The target is a sensor histidine kinase from Staphylococcus hyicus, or possibly one domain of it.

Target sequence: MNALDYELELESYVINDFVQEQFMSYFNQFHEKGMVVTFHMPTSYRAFIHHESMIRVLDNVTQNSLRYGNNIVNVSIQELQDDLIVCIQNDTMLDLRTEQLSHLFERSYTLDESRTQQQTGVGLYIVKTLMLRQQGDASIQFNQPMFEMRLTLKRDTACVT

Starting minibinder sequence: MELVKSIRIELFQDKDDDNLYLMLLIDDSGYAIVRIDDVEEFDYIAEEIEEFVASGEYTIEEVIEKLVEVYRKYRELKR

Here is the predicted structure of the unmutated complex.
């Protein structure tokens, strides 16, 4: 196995349904924390994704929202030319500075620091890696109190008007 | 800042579990979902949201903030 064999096979999915279904699987946990989940996705979009990888991506993102979120998670989809951006926001009581944001995708030292420091033990590095392998990207915006994960995907325009 | 024209509040139960959910649908643009414990919670939340909506004009953000407020308030009253 070498790096060239890690190219993922992408298939077209209705990303709206995929994202909603993934968040629904966490609703017992959202209930326990008293969080509201909102969806703003009135336009139906198709995207090229690797199914198993995207499940793991959303799993990690959702777990971060549960761990650090306070009241609300907002899920939306934005169109940017030939790309789609899945936006997942949560409010947080954390005070994140710009320098901390630049490190959130680094291979966290969760092996050592998560045992001692309770850092972001959920794999945002894994999120970035899997998104890049799907020919997409992941980025973070923070505008106090809103933390936003932005997942960039390739849009499938073949079936859209 | 766009004003909301209509809302609907629906109760549903997911086929894969026995949990109850409240869905707040806002125009044709978005929706919010919360898991609720019973019909009493549904009725409480729905009444509070309907009262809020009847009191004037509102944006999507304002009705969602009201839902967050009411959802937390009910949980404090019952717990």
């Amino acid at each position: 196995m070498n790096a060239l064999d890690y190219e993922l096979e992408l298939e077209s999915y209705v990303i709206n349904d995929f994202v909603q279904e993934q968040f629904m699987s966490y609703f017992n946990q959202f209930h326990e924390k008293g969080m509201v989940v909102t969806f703003h996705m009135p336009t139906s979009y198709r995207a090229f994704i690797h199914h198993e990888s995207m499940i793991r991506v959303l799993d990690n993102v959702t777990q971060n929202s549960l761990r650090y979120g306070n009241n609300i998670v907002n899920v939306s989809i934005q169109e940017l030319q030939d790309d789609l951006i899945v936006c997942i926001q949560n409010d947080t009581m954390l005070d994140l500075r710009t320098e901390q944001l630049s490190h959130l995708f680094e291979r966290s030292y969760t092996l050592d620091e998560s045992r001692t420091q309770q850092q972001t033990g959920v794999g945002l590095y894994i999120v970035k890696t899997l998104m890049l392998r799907q020919q997409g990207d992941a980025s973070i915006q923070f505008n106090q109190p809103m933390f936003e994960m932005r997942l960039t995907l390739k849009r499938d325009t073949a079936c859209v008007t | 800042m766009e004003l909301v024209k209509s809302i609907r509040i629906e109760l549903f139960q997911d086929k894969d579990d026995d949990n109850l959910y409240l869905m707040l649908l806002i125009d044709d643009s978005g929706y919010a979902i919360v898991r609720i414990d019973d019909v009493e919670e549904f009725d409480y939340i729905a009444e509070e949201i309907e009262e809020f909506v009847a009191s004037g004009e509102y944006t999507i953000e304002e009705v969602i903030e009201k839902l967050v407020e009411v959802y937390r308030k009910y949980r404090e009253l019952k717990r």

All structures and outcomes here come from computation, and no affinity has been measured.

## Step 1: Y31W

Following Y31W, the binder is predicted to bind much more weakly. Tyr31, on the binder's third strand, hydrogen-bonds to and packs against the target's Gln20, and meets Phe39 through both packing and a backbone hydrogen bond. Tryptophan keeps the Phe39 contacts but loses Gln20, which may account for the decline. The starting design remains the baseline.

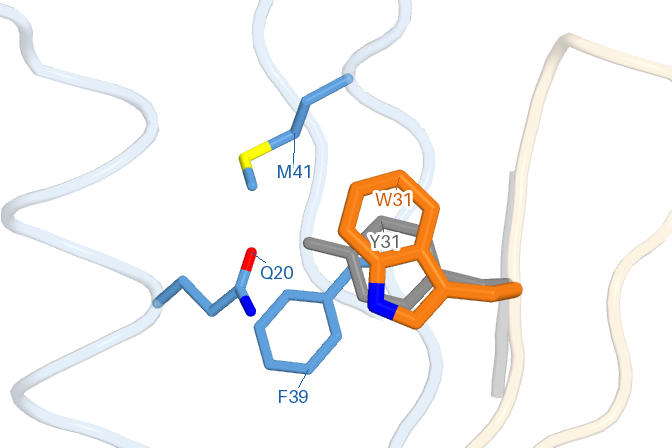
Y31W near the target's Gln20, Phe39 and Met41, with the old side chain gray, the new one orange and target residues blue. Throughout, dashed lines are the polar contacts of just the one model drawn; some don't hold up in repeat predictions, and the text doesn't count them.

## Step 2: S29G+I33L

S29G+I33L seems inconsequential for predicted binding. The binder's residue 29 only grazes the target as either serine or glycine. Leu33 preserves isoleucine's backbone hydrogen bond to the target's Val37 and its packing on Met24 and Phe27, though not on Phe39. The binder's Tyr31 also stops packing on Gln20. These losses appear tolerable, and the baseline is unchanged.

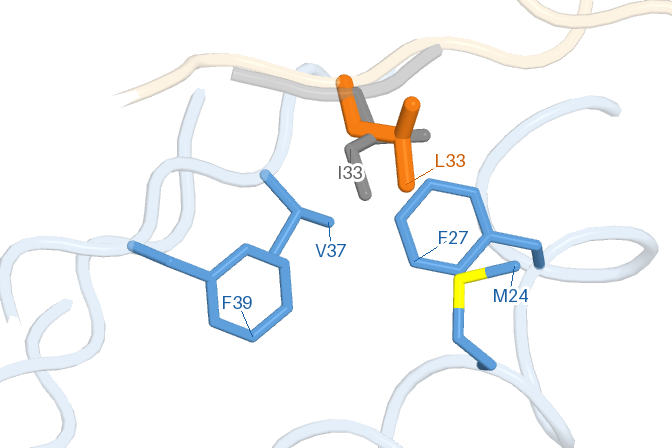
I33L with the target's Met24, Phe27, Val37 and Phe39.

## Step 3: R75Q

After R75Q, the binder is expected to bind about as before. Arg75, on its second helix, hydrogen-bonds to the backbone of the target's His31 and Glu32 and rests on Gly34. Glutamine keeps only the His31 bond, while the binder's Arg72 gains packing on the target's Asn71. A neutral hydrogen-bond donor apparently suffices, but the substitution is not carried forward.

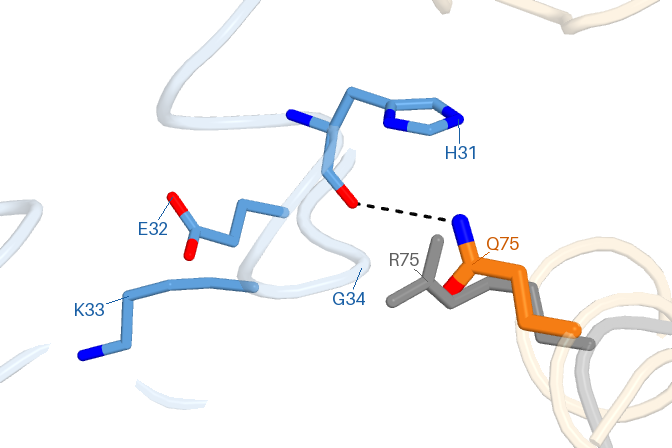
R75Q beside the target's His31, Glu32, Lys33 and Gly34.

## Step 4: D14R+Y31W

Modeling suggests that the binder gains affinity upon D14R+Y31W. Asp14, in a binder loop, has no lasting target contact, whereas arginine forms a salt bridge with the target's Glu21 and packs on Met24. Trp31 now retains the Gln20 and Phe39 contacts and also reaches Met41. The binder's Arg75 slips off Gly34.

Because Y31W alone is unfavorable, the gain appears to depend on Arg14, by itself or by helping to seat the tryptophan. Both substitutions enter the baseline.

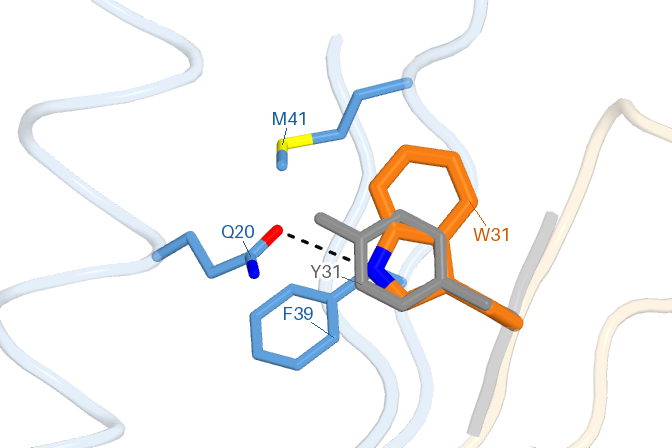
Y31W with the target's Gln20, Phe39 and Met41.

## Step 5: F12H+R75Y

Following F12H+R75Y, predicted binding is much weaker. Phe12, on the binder's first strand, packs on the target's Met24, a contact the more polar histidine does not sustain. Tyr75 merely brushes the target's His31, where the baseline arginine hydrogen-bonds and packs. Either loss could be responsible, and neither substitution is kept.

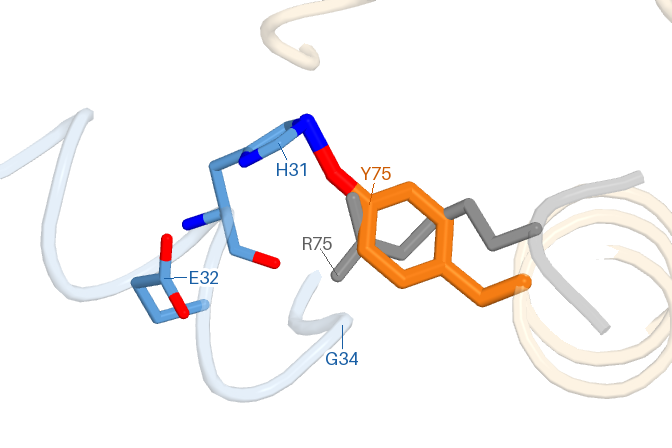
R75Y near the target's His31, Glu32 and Gly34.

## Step 6: R14Q+A32L

R14Q+A32L appears strongly unfavorable to predicted binding. No reliable bound arrangement emerges, so the new contacts are unknown. Glutamine lacks the charge for a salt bridge with the target's Glu21, and leucine may be too large where the binder's Ala32 lies against the target's Thr38. The pair is set aside.

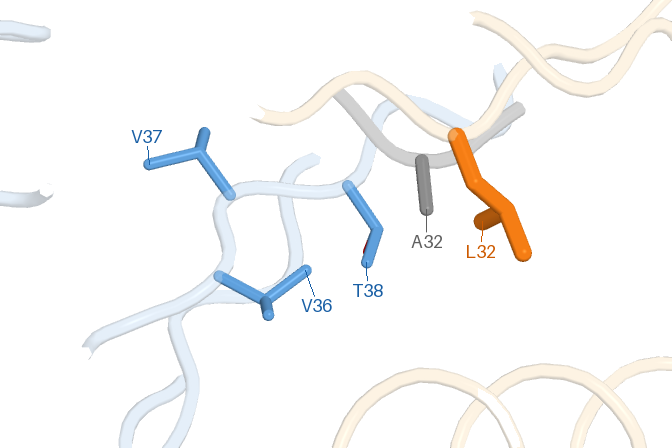
A32L beside the target's Val36, Val37 and Thr38.

## Step 7: R14F+R72K

After R14F+R72K, the binder is expected to bind far more loosely. Phe14 still packs on the target's Met24 but cannot pair with Glu21. Lys72 preserves arginine's hydrogen bonds to the target backbone at Lys33, Gly34 and Asn70, and trades the bond to Asn71 for packing on Asn71 and Gly34.

The binder's Tyr21 and Ile33 also lose Met24, and Trp31 loses its Gln20 bond. These losses cluster around the missing salt bridge, although the two substitutions cannot be separated. The baseline stands.

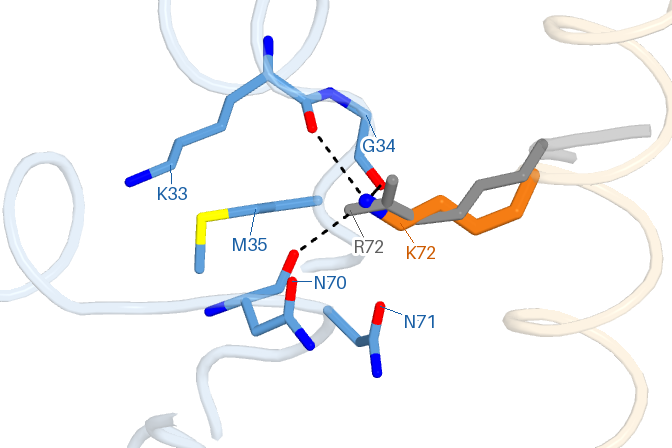
R72K with the target's Lys33, Gly34, Met35, Asn70 and Asn71.

## Step 8: Y71T

Modeling suggests that the binder loses affinity upon Y71T. Tyr71, on its second helix, lies over the target's Gly34, whose lack of a side chain leaves the backbone open to a flat ring. Threonine, probably too short, makes no stable contact. New packing between the binder's Arg35 and the target's Asn28 does not compensate, and tyrosine stays.

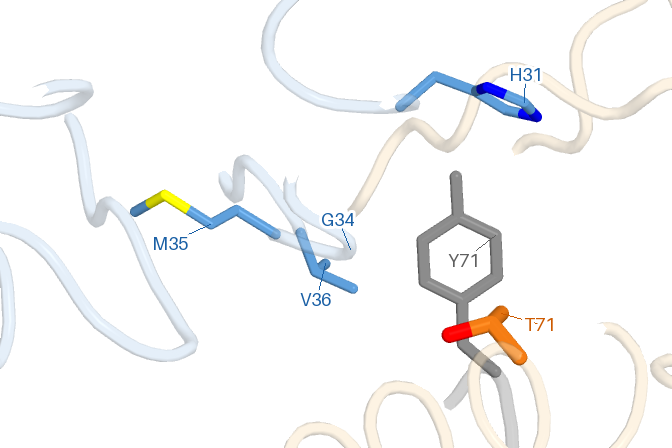
Y71T near the target's His31, Gly34, Met35 and Val36.

## Step 9: V68K

Following V68K, the binder is expected to bind much more weakly. Val68, on the same helix, packs against the target's Val36 and Asn71. The lysine variant cannot be placed on the target with confidence, plausibly because a long, charged side chain fits poorly into this close contact. Valine is retained.

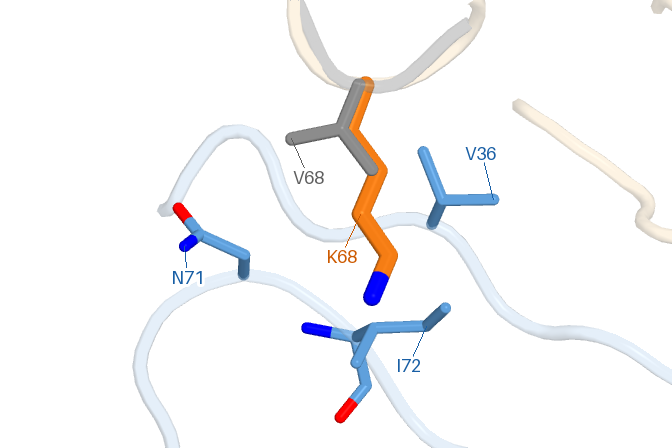
V68K, with the variant laid onto the baseline pose, near the target's Val36, Asn71 and Ile72.

## Step 10: W31Y+I33L

W31Y+I33L seems to make little difference to predicted binding. The binder's Tyr31 keeps the hydrogen bonds to Gln20 and the Phe39 backbone, and packs on Phe39 but not on Gln20 or Met41. Leu33 reproduces isoleucine's contacts, while Ala32 loses the target's Thr38. With Arg14 present, tryptophan thus looks dispensable, which supports arginine as the main contributor in step 4. The baseline keeps Trp31 and Ile33.

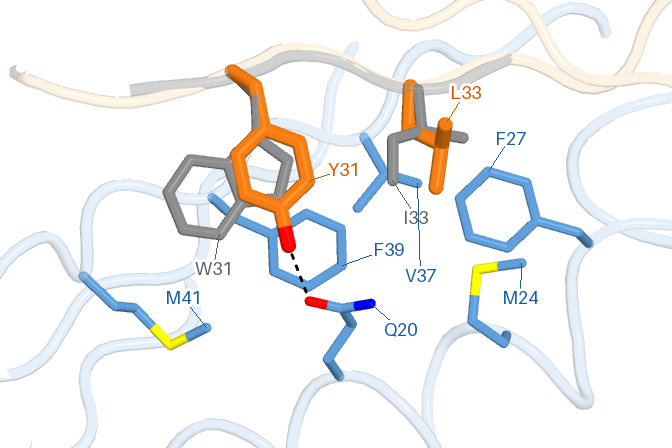
W31Y+I33L with the target's Gln20, Met24, Phe27, Val37, Phe39 and Met41.

## Step 11: A32V

After A32V, the binder is predicted to bind more loosely. Valine packs on the target's Thr38 as alanine does, but the target's Val36 loses the binder's Leu67 and gains Tyr71. The extra bulk may displace the binder's helix, a reading also compatible with the leucine in step 6. Alanine stays.

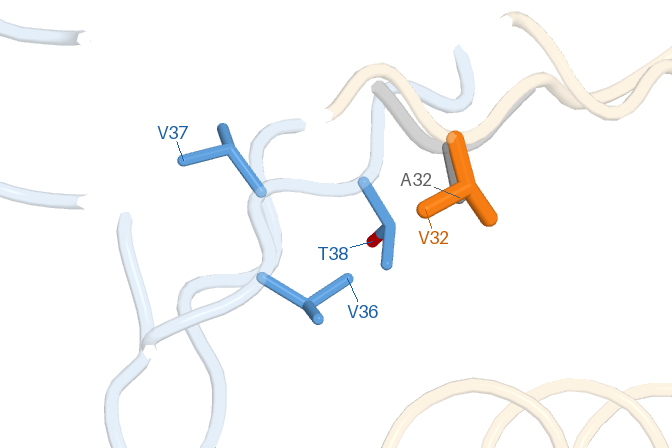
A32V beside the target's Val36, Val37 and Thr38.

## Step 12: I33V+V68T

Modeling suggests a large loss of affinity upon I33V+V68T. The shorter Val33 keeps the target's Phe27 and the Val37 backbone bond but loses Met24 and Phe39. The more polar Thr68 keeps the target's Asn71 but loses Val36. The binder's Trp31 gives up its Gln20 bond, though Arg75 regains Gly34. Thinner hydrophobic packing at either site could explain the result, and both substitutions are dropped.

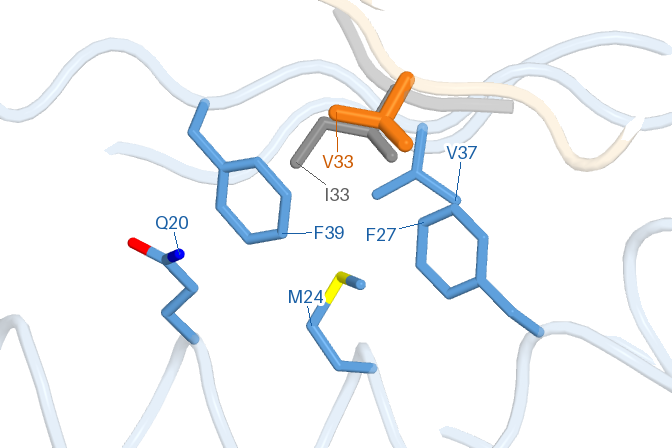
I33V with the target's Gln20, Met24, Phe27, Val37 and Phe39.

## Step 13: D37M+I64L

Following D37M+I64L, predicted binding is far weaker. Asp37, in a binder loop, hydrogen-bonds to the target's His31, which methionine scarcely reaches. Leu64, on the second helix, packs on the target's Thr38 and Ile72 as isoleucine does. The binder's Arg35 and Tyr71 gain hydrogen bonds to His31, so the contacts do not readily explain so large a decline. The baseline is unchanged.

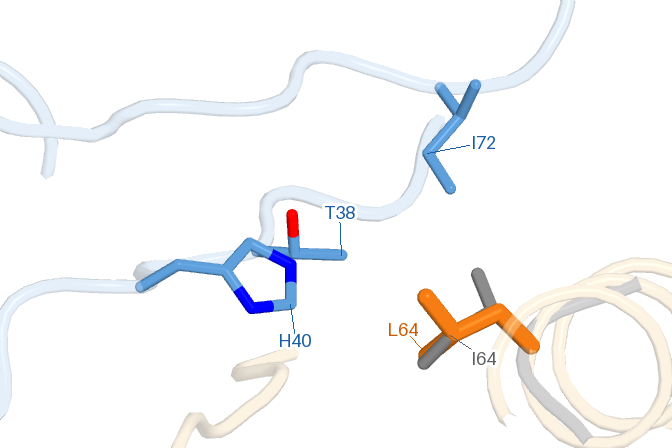
I64L near the target's Thr38, His40 and Ile72.

## Step 14: R14L+Y71H

R14L+Y71H seems highly unfavorable to predicted binding. The model finds no dependable pose. Leucine cannot form the salt bridge with the target's Glu21, and histidine offers a smaller, more polar ring to cover Gly34. Either may contribute, and neither is carried forward.

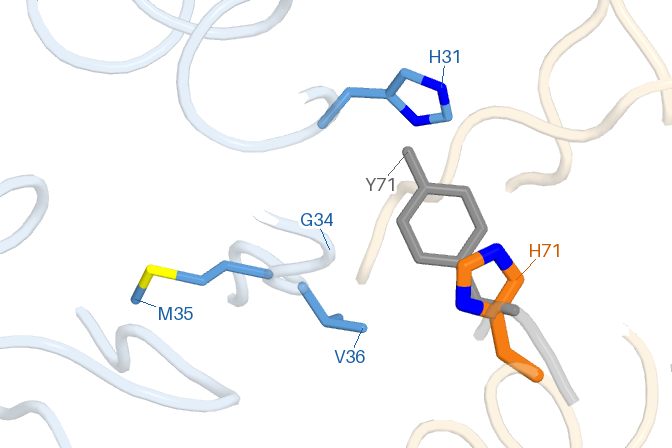
Y71H near the target's His31, Gly34, Met35 and Val36.

## Step 15: N19L+I33V

After N19L+I33V, the binder is expected to bind much more loosely. Asn19, in a binder loop, hydrogen-bonds to the target's Asn28, which leucine's side chain cannot do. Val33 here keeps all of isoleucine's partners, and the binder's Arg14 gains a bond to the Met24 backbone, but Trp31 again loses its Gln20 bond. The missing polar contacts are a plausible cause, though neither substitution can be singled out. The baseline stands.

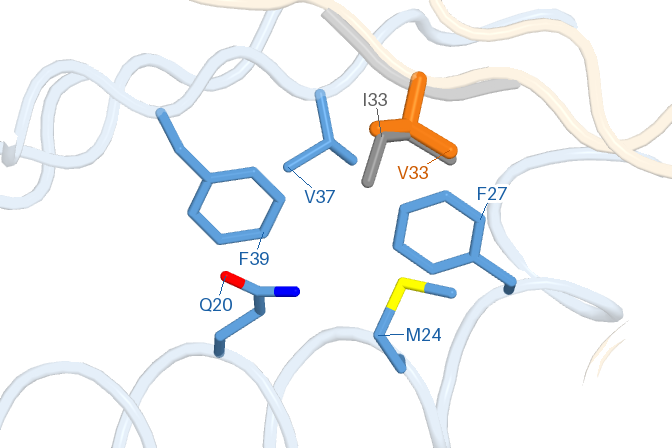
I33V with the target's Gln20, Met24, Phe27, Val37 and Phe39.

## Step 16: G30Y

Modeling suggests that the binder gains affinity upon G30Y. Gly30, on its third strand, only skims the target's Phe39 and His40. Tyrosine packs on His40 and hydrogen-bonds to it, while the binder's Arg75 shifts its packing from His31 to Gly34. A ring bearing a hydroxyl suits histidine, which is both aromatic and polar, and this new contact probably explains the gain. G30Y joins the baseline.

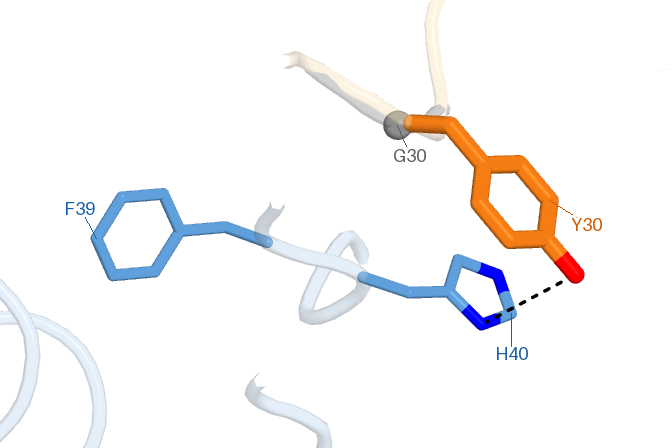
G30Y beside the target's Phe39 and His40.

## The resulting design

The best design overall carries D14R+G30Y+Y31W. It has a confidently modeled interface and is predicted to bind more strongly than the starting design.

Final sequence: MELVKSIRIELFQRKDDDNLYLMLLIDDSYWAIVRIDDVEEFDYIAEEIEEFVASGEYTIEEVIEKLVEVYRKYRELKR

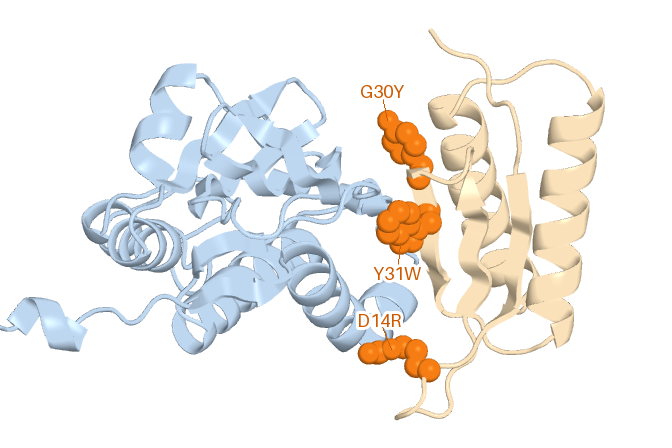
The whole final complex, with the target pale blue, the binder pale orange and side chains that differ from the start as orange spheres.

## What the target wants

The predictions favor a binder strand that pairs with the target's backbone at Val37 and Phe39. Along it, they favor tyrosine at binder position 30 for His40, a small alanine at 32 against Thr38, and isoleucine or leucine at 33 against Met24 and Phe27. Position 31 accepts tyrosine or, alongside Arg14, tryptophan. Every modeled variant that loses its hydrogen bond to Gln20 fares much worse.

Facing the target's helix, the predictions favor arginine at binder position 14, which offers a charge to Glu21 and a hydrocarbon stem to Met24. The binder's Phe12, Asn19 and Asp37 also seem worth keeping for Met24, Asn28 and His31 respectively, although each is replaced only as part of a pair.

On the binder's second helix, they favor valine at 68 against the target's Val36, tyrosine at 71 over Gly34, and hydrogen-bond donors toward the target backbone at 72 and 75, where position 75 tolerates glutamine.

The clearest things to avoid are added bulk at binder position 32, lysine at 68 and a short side chain at 71. On paired substitutions alone, the predictions also disfavor valine at 33 and an uncharged residue at 14.